# Mutating a nanobody against tubulin-specific chaperone A

The target is tubulin-specific chaperone A from Schizosaccharomyces pombe: MSNTVRSLVIKTNVVKRIIKDVELAHIDINEAEKRVQSKIDNGEDSAEIEHQKFVLKKHLEALPDALVRLRNATNDLESISSDSAYEGTPELEQANEYLEKAKEVIEKEQTNFPTNGYH

The starting nanobody, numbered sequentially along its chain, is: QVQLVESGGGLVQAGGSLRLSCAASGFTVSYYAMGWYRQAPGKQRELVAAINFFNQTYYGDSVKGRFTISRGNAKNTVYLQMNSLSVEDTAVYYCARGEFIAIISSNPSSYAYWGQGTQVTVSS

All structures and effects on binding described here are a prediction model's estimates, presumably reasonable but never measured.

1. The first round makes Y58W in the binder's CDR2 loop and I104V in CDR3, enlarging a ring and shortening an aliphatic side chain. The starting design cannot be placed reliably on the target, so its contacts are unknown. The mutant ranks lower, is also poorly placed, and is set aside.

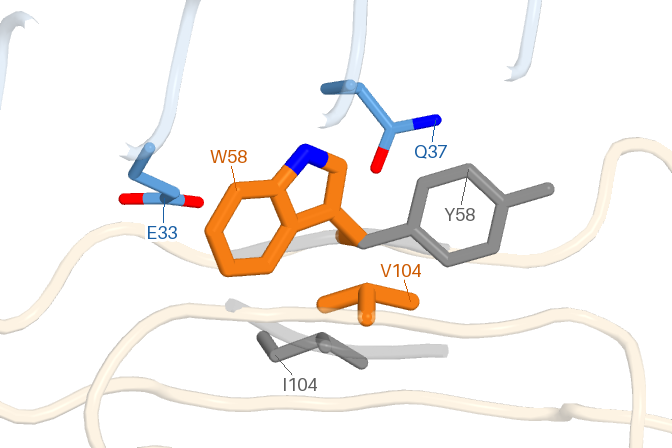
I104V and Y58W near target E33 and Q37, with the old binder laid onto the new pose, old side chains gray, new ones orange and target residues blue. Here and below, any dashes link polar atoms that lie close in one sampled model; the description keeps to bonds found in a majority of the models.

2. A102M, I104F and N107Y put three larger side chains into the starting CDR3. By the model, this design is less likely to bind. No dependable pose shows whether the added bulk is responsible.

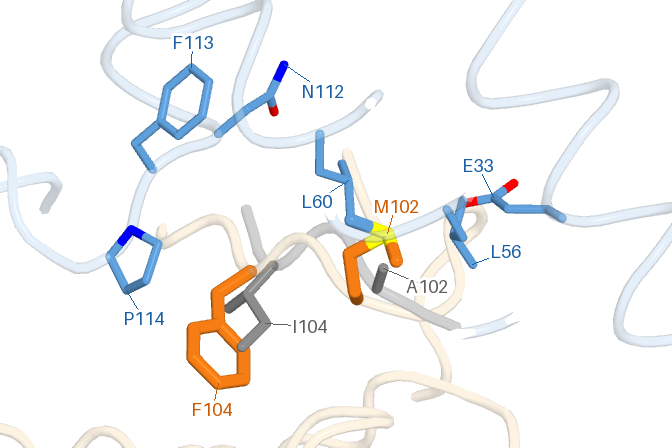
A102M and I104F near target E33, L56, L60 and F113.

3. Q56S shortens a polar CDR2 side chain, while I101L moves a branch point in CDR3. The pair is inferior to the start by the score, with no trustworthy contacts to explain why.

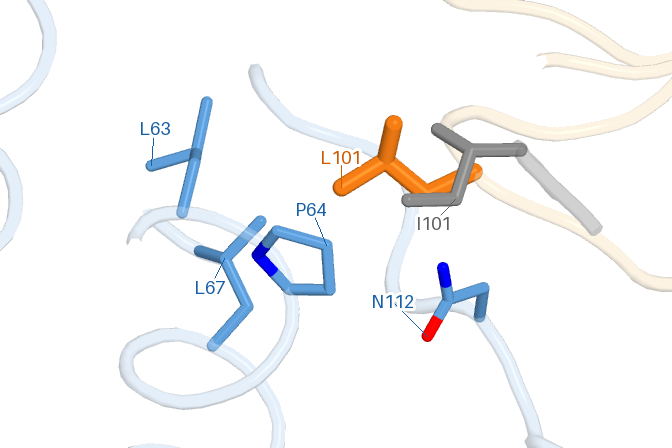
I101L near target L63, P64 and L67, old binder overlaid.

4. I101H brings a polar ring into CDR3, alongside I104V. The design ranks lower than the start, and its placement remains uncertain.

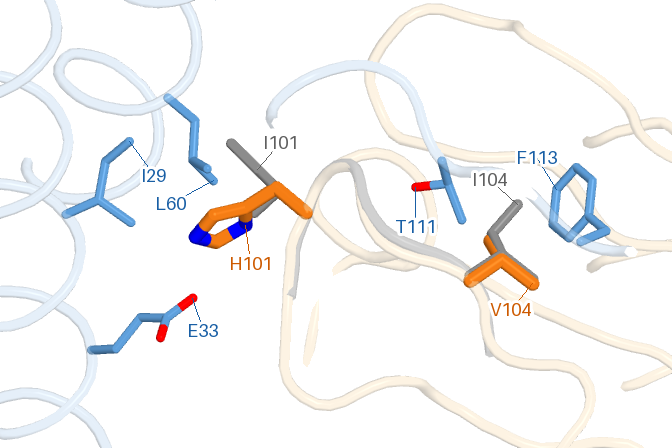
I101H and I104V near target I29, E33 and F113, old binder overlaid.

5. F53Y adds a hydroxyl and Y58M removes a ring in CDR2, while I103F adds a ring in CDR3. The model judges this variant less likely to bind and again settles on no pose.

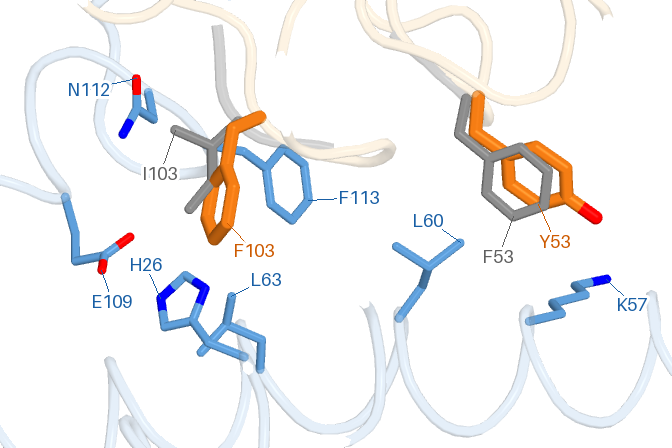
I103F and F53Y near target K57, L60 and F113, old binder overlaid.

6. Y58I makes a CDR2 position aliphatic, and I104R gives CDR3 a positive charge. The ranking is about the same and the pose still unresolved, so the start remains the best design so far.

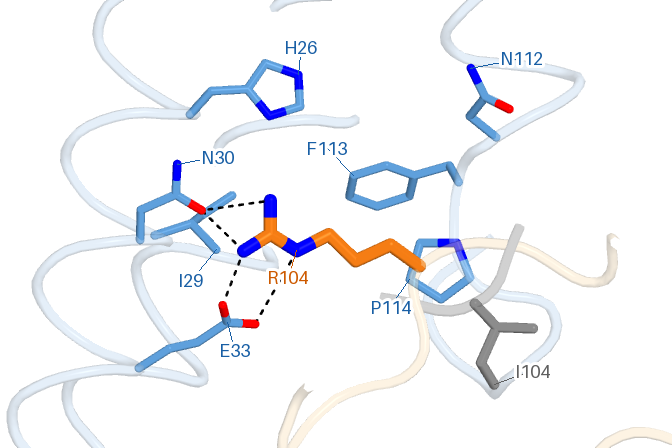
I104R near target I29, N30 and E33.

7. F53E places an acid in CDR2, while Y58L and S106L add a leucine each to CDR2 and CDR3. By the score the result is inferior, for reasons its uncertain structure cannot reveal.

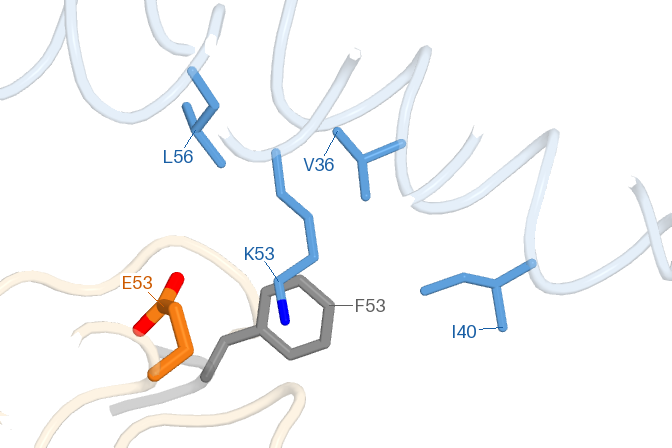
F53E near target V36, I40 and K53.

8. N55G and Q56S trim neighboring CDR2 residues, and F100R exchanges a CDR3 ring for a long, positive side chain. This design ranks higher, and all three mutations are carried forward. A credible pose now appears, in which binder R100 lies against target E33 and forms a salt bridge with it. Binder G55 makes no consistent contact, and S56 only grazes target G117 and Y118. The charge pair is the likeliest reason for the gain, although the smaller residues may also help CDR2 to turn.

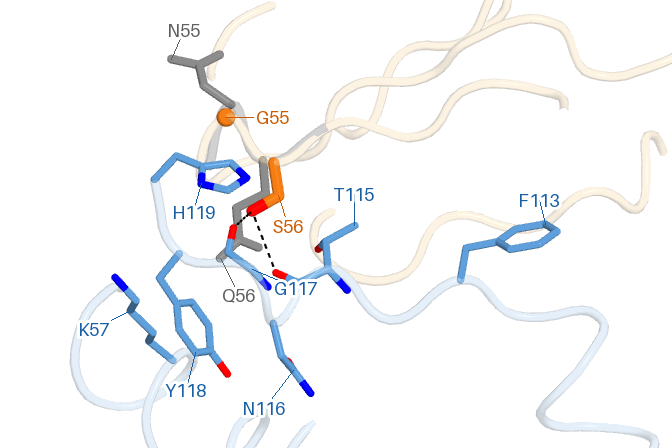
Q56S and N55G near target K57, G117 and Y118.

9. F54E replaces a binder ring that rests against target K53, L56, K57 and L60, and R100I removes the partner of target E33. The mutant ranks far lower than the best design so far and has no reliable pose. Although glutamate might seem suited to the lysines, their hydrocarbon stems and the leucines offer a largely nonpolar surface. Losing that packing, the salt bridge or both could explain the drop.

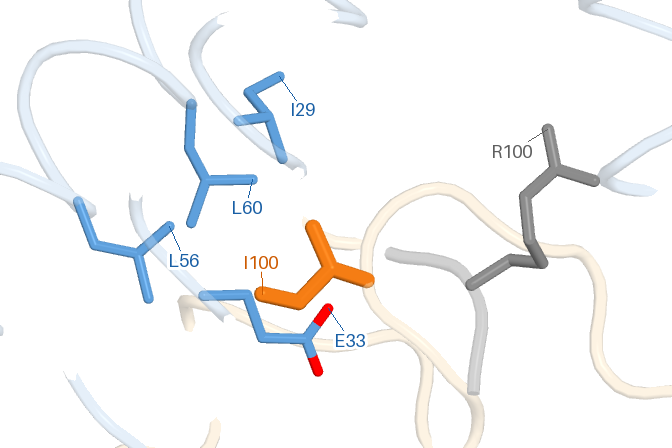
R100I near target I29, E33 and L56, old binder overlaid.

10. F53R puts a charge where the binder touches target V36 and K53, while R100G deletes the side chain paired with target E33. Binding is far less likely by the model, and the placement becomes uncertain. An arginine at this CDR2 position apparently cannot stand in for the one in CDR3.

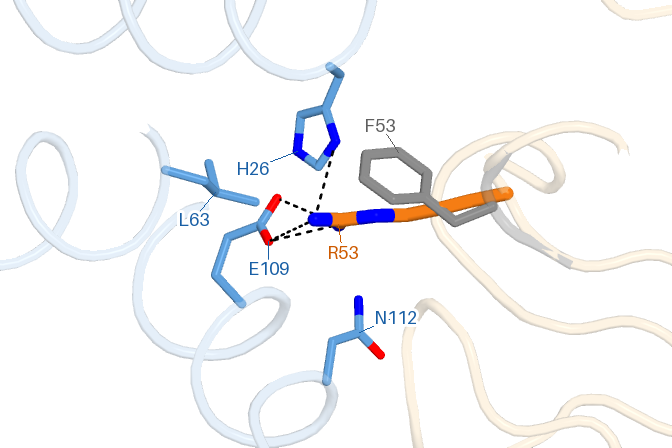
F53R near target H26, L63 and E109, old binder overlaid.

11. F54Y adds a hydroxyl to the ring lying on target K53, L56, K57 and L60, and R100G again removes the bridge to target E33. The design is far inferior by the score and loses its defined pose. Since F54Y is conservative, suspicion falls on R100G, though a buried hydroxyl could also be costly.

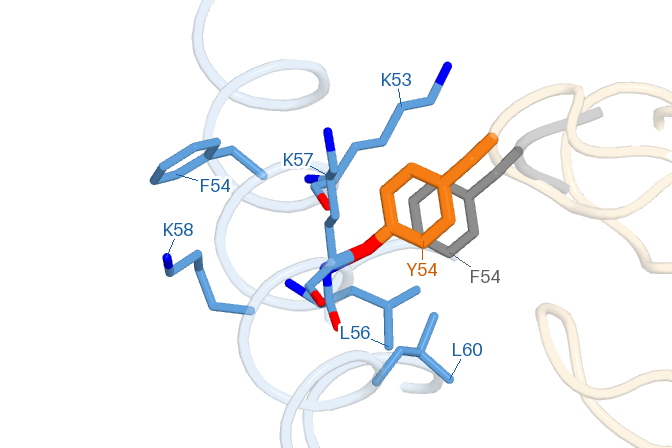
Binder F54Y near target K53, L56, K57 and L60.

12. Y58V removes a ring that meets target F113, and I101N makes polar a residue nestled against target E33, V36 and L56. The pair ranks far lower. The pose is unreliable even with binder R100 present, suggesting that the salt bridge needs support from nonpolar packing.

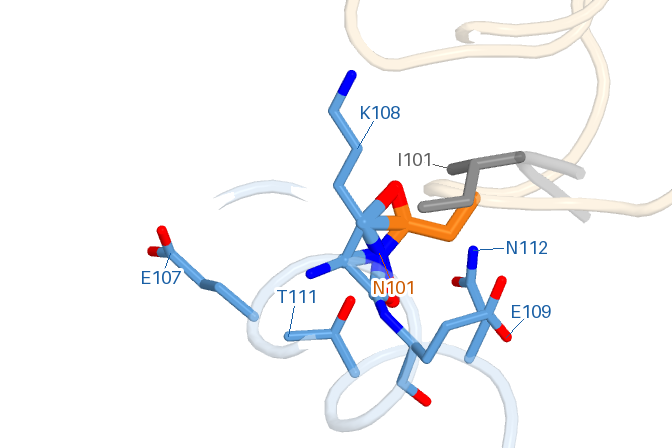
I101N near target E109, T111 and N112, old binder overlaid.

13. G55N restores a side chain at a position without steady contacts, R100F gives up the bridge to target E33, and I101F enlarges the residue touching target E33, V36 and L56. The model finds this combination much less likely to bind and cannot place it with confidence. Lost charge pairing and crowding in CDR3 are both plausible causes.

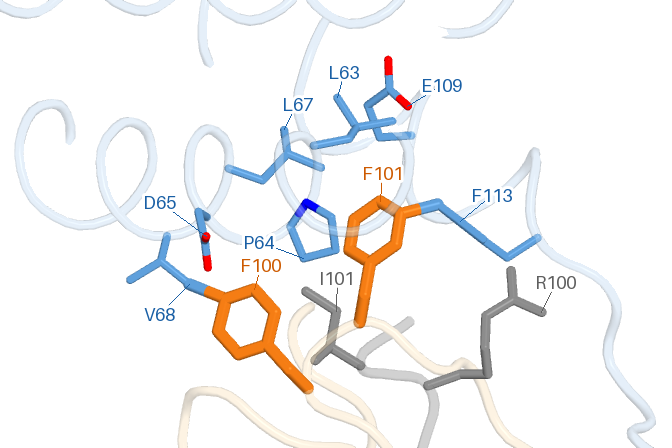
I101F and R100F near target L63, L67 and F113, old binder overlaid.

14. R100F, which removes the bridge to target E33, now accompanies I101P at the contact with target E33, V36 and L56. This variant ranks lower, and its contacts cannot be assigned. Besides the missing charge, proline's restricted backbone may distort the loop.

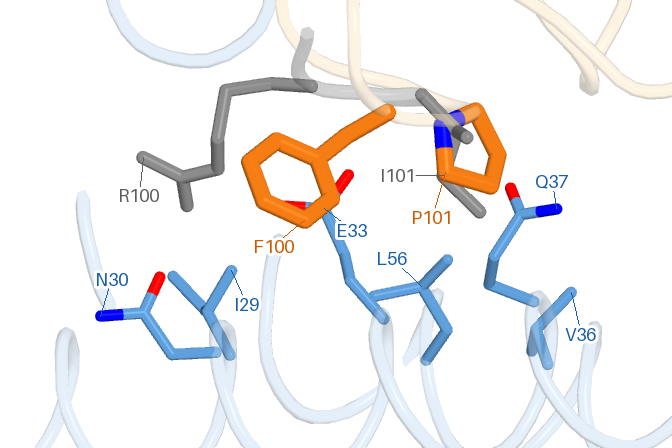
I101P and R100F near target E33, V36 and Q37.

15. I101R charges the position facing target E33, V36 and L56, and I104V shortens a residue that holds target F113 through packing and a hydrogen bond between backbones. The result is probably inferior by the score and is not kept. In a shifted pose, binder R101 lies along target E33 and Q37, hydrogen bonding to the first through its backbone and the second through its side chain. Binder V104 only brushes target T111 to P114. Elsewhere, binder L47 gains contact with target P114, and binder T57 touches and hydrogen bonds to target H119. However, binder F54 leaves target L60, and binder Y58 and S106 leave target F113. The new contacts seem not to repay the lost packing.

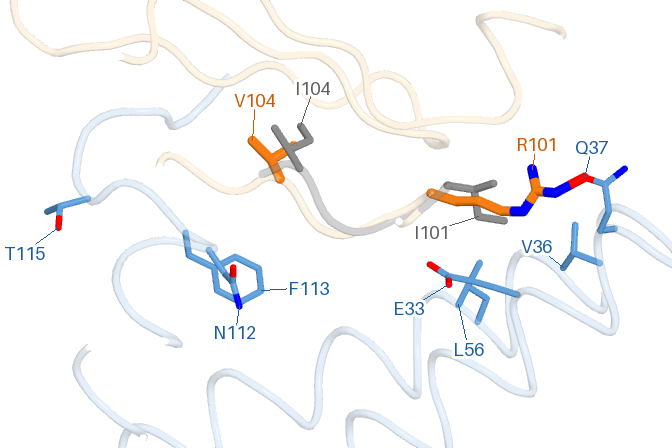
I101R and I104V near target E33, Q37 and F113.

16. S56Q lengthens a residue that skims target G117 and Y118, and R100F removes the bridge to target E33. By the model, the mutant is less likely to bind, and it has no clear pose. It differs from the start only by N55G, so that glycine alone does not account for the gain in round 8.

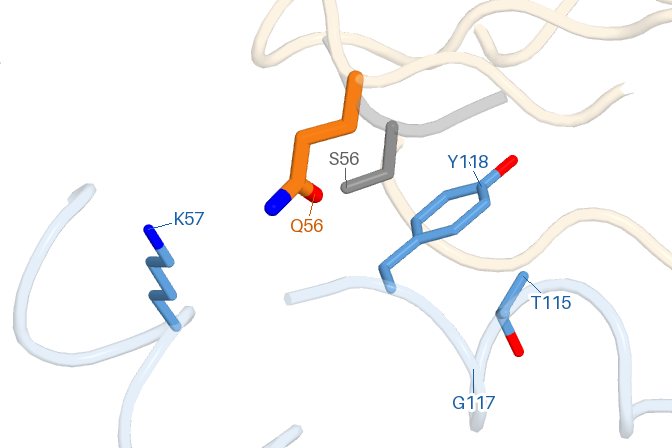
S56Q near target K57, G117 and Y118.

17. F53I shrinks the residue touching target V36 and K53, and I101L reshapes the one against target E33, V36 and L56. The design is superior by the score, and both mutations are kept. Binder I53 retains target K53, while binder L101 rests on target V36 and makes a backbone hydrogen bond to target E33. The two aliphatic residues may fit better together against the helices. Neither earns sole credit, and I101L was part of a lower-ranking design in round 3, so context probably matters.

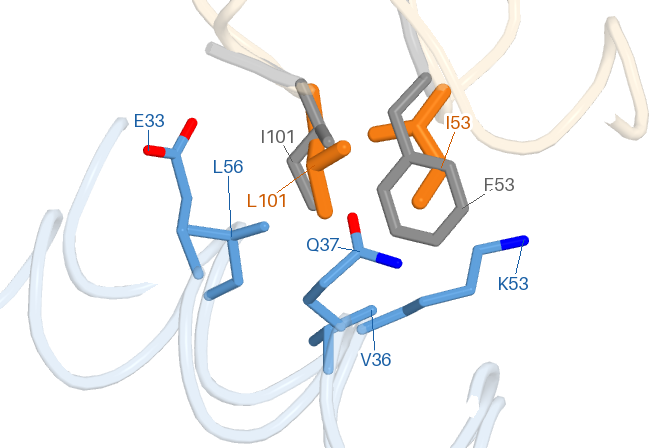
I101L and F53I near target E33, V36 and K53.

18. A33I in CDR1 and A112G in CDR3 change two binder alanines that make no lasting contact with the target. The mutant ranks higher and becomes the best design so far. The new residues have no steady contacts either, but binder I103 now reaches target I29, while the side chain of binder S106 loses a hydrogen bond to the backbone of target T111. An indirect adjustment of CDR3 is plausible, though the contacts do not settle the cause.

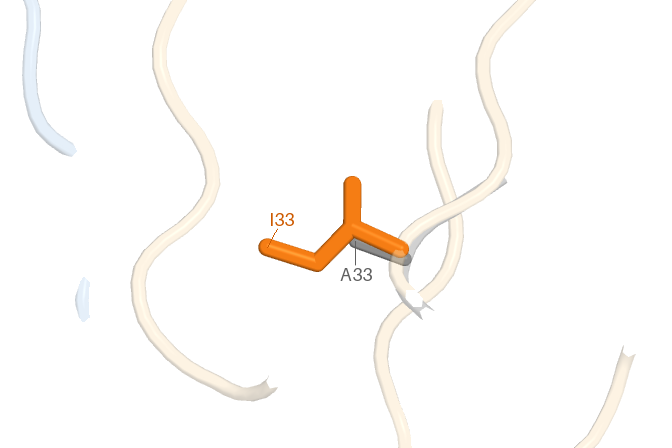
Binder A33I, with no target residue close enough to be drawn.

19. I53Q makes polar the residue lying against target K53, and S56H enlarges one that lightly touches target N116. The pair ranks far lower, lacks a dependable pose and is discarded. Glutamine may weaken the nonpolar contact, or histidine may crowd the CDR2 turn.

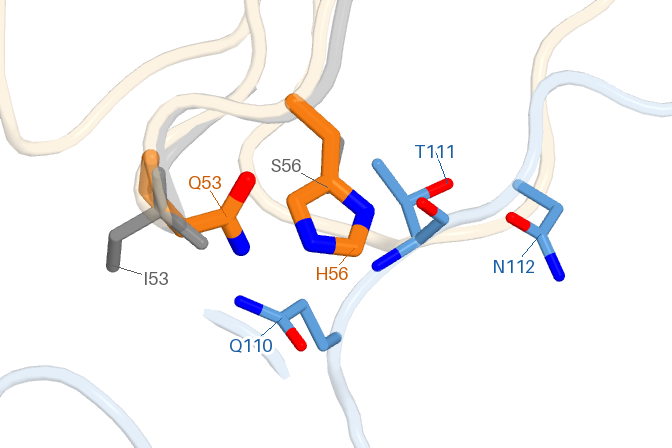
S56H and I53Q near target Q110, T111 and N112, old binder overlaid.

The best design overall comes from round 18 and carries A33I, F53I, N55G, Q56S, F100R, I101L and A112G. It ranks far higher than the start, and its interface is predicted with moderate confidence.

Its sequence is: QVQLVESGGGLVQAGGSLRLSCAASGFTVSYYIMGWYRQAPGKQRELVAAINIFGSTYYGDSVKGRFTISRGNAKNTVYLQMNSLSVEDTAVYYCARGERLAIISSNPSSYGYWGQGTQVTVSS

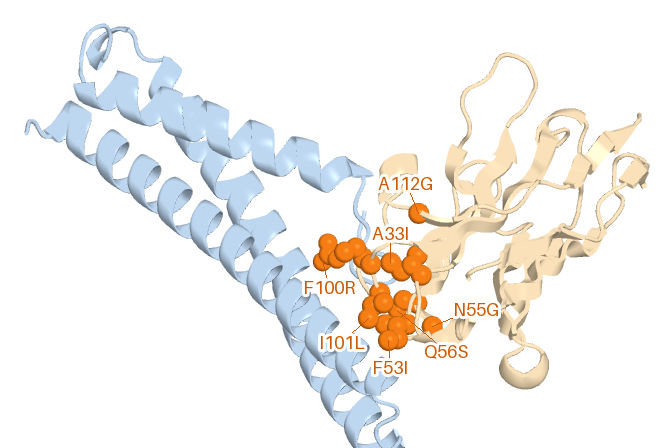
The whole final complex, with the target pale blue, the binder pale orange and side chains that differ from the start as orange spheres.

The predictions favor a binder that engages target E33 and packs against the helical surface around it. Binder R100 supplies the positive charge, and the backbones of L101 and A102 hydrogen bond to the same glutamate. Nonpolar side chains suit the surroundings: binder L101 meets target V36, binder A102 target L56 and L60, and binder I103 target I29, L60, N112 and P114. In CDR2, aliphatic I53 and aromatic F54 cover the target's surface from K53 to L60, followed by small residues at binder positions 55 and 56.

The favored pose also holds the target's loop. Binder Y58 and I104 lie against target F113, and binder residues 104 to 106 hydrogen bond to the backbone of target F113 and T111. In CDR1, Y31 meets target I40 and I49, and binder Y32 hydrogen bonds to target Q37, though neither tyrosine is varied here.

The predictions disfavor designs that give up binder R100, put polar or charged side chains at 53, 54 or 101, or shorten the residues against target F113. Because every round combines mutations, these preferences are inferred from patterns across designs, and no single substitution is shown to be decisive.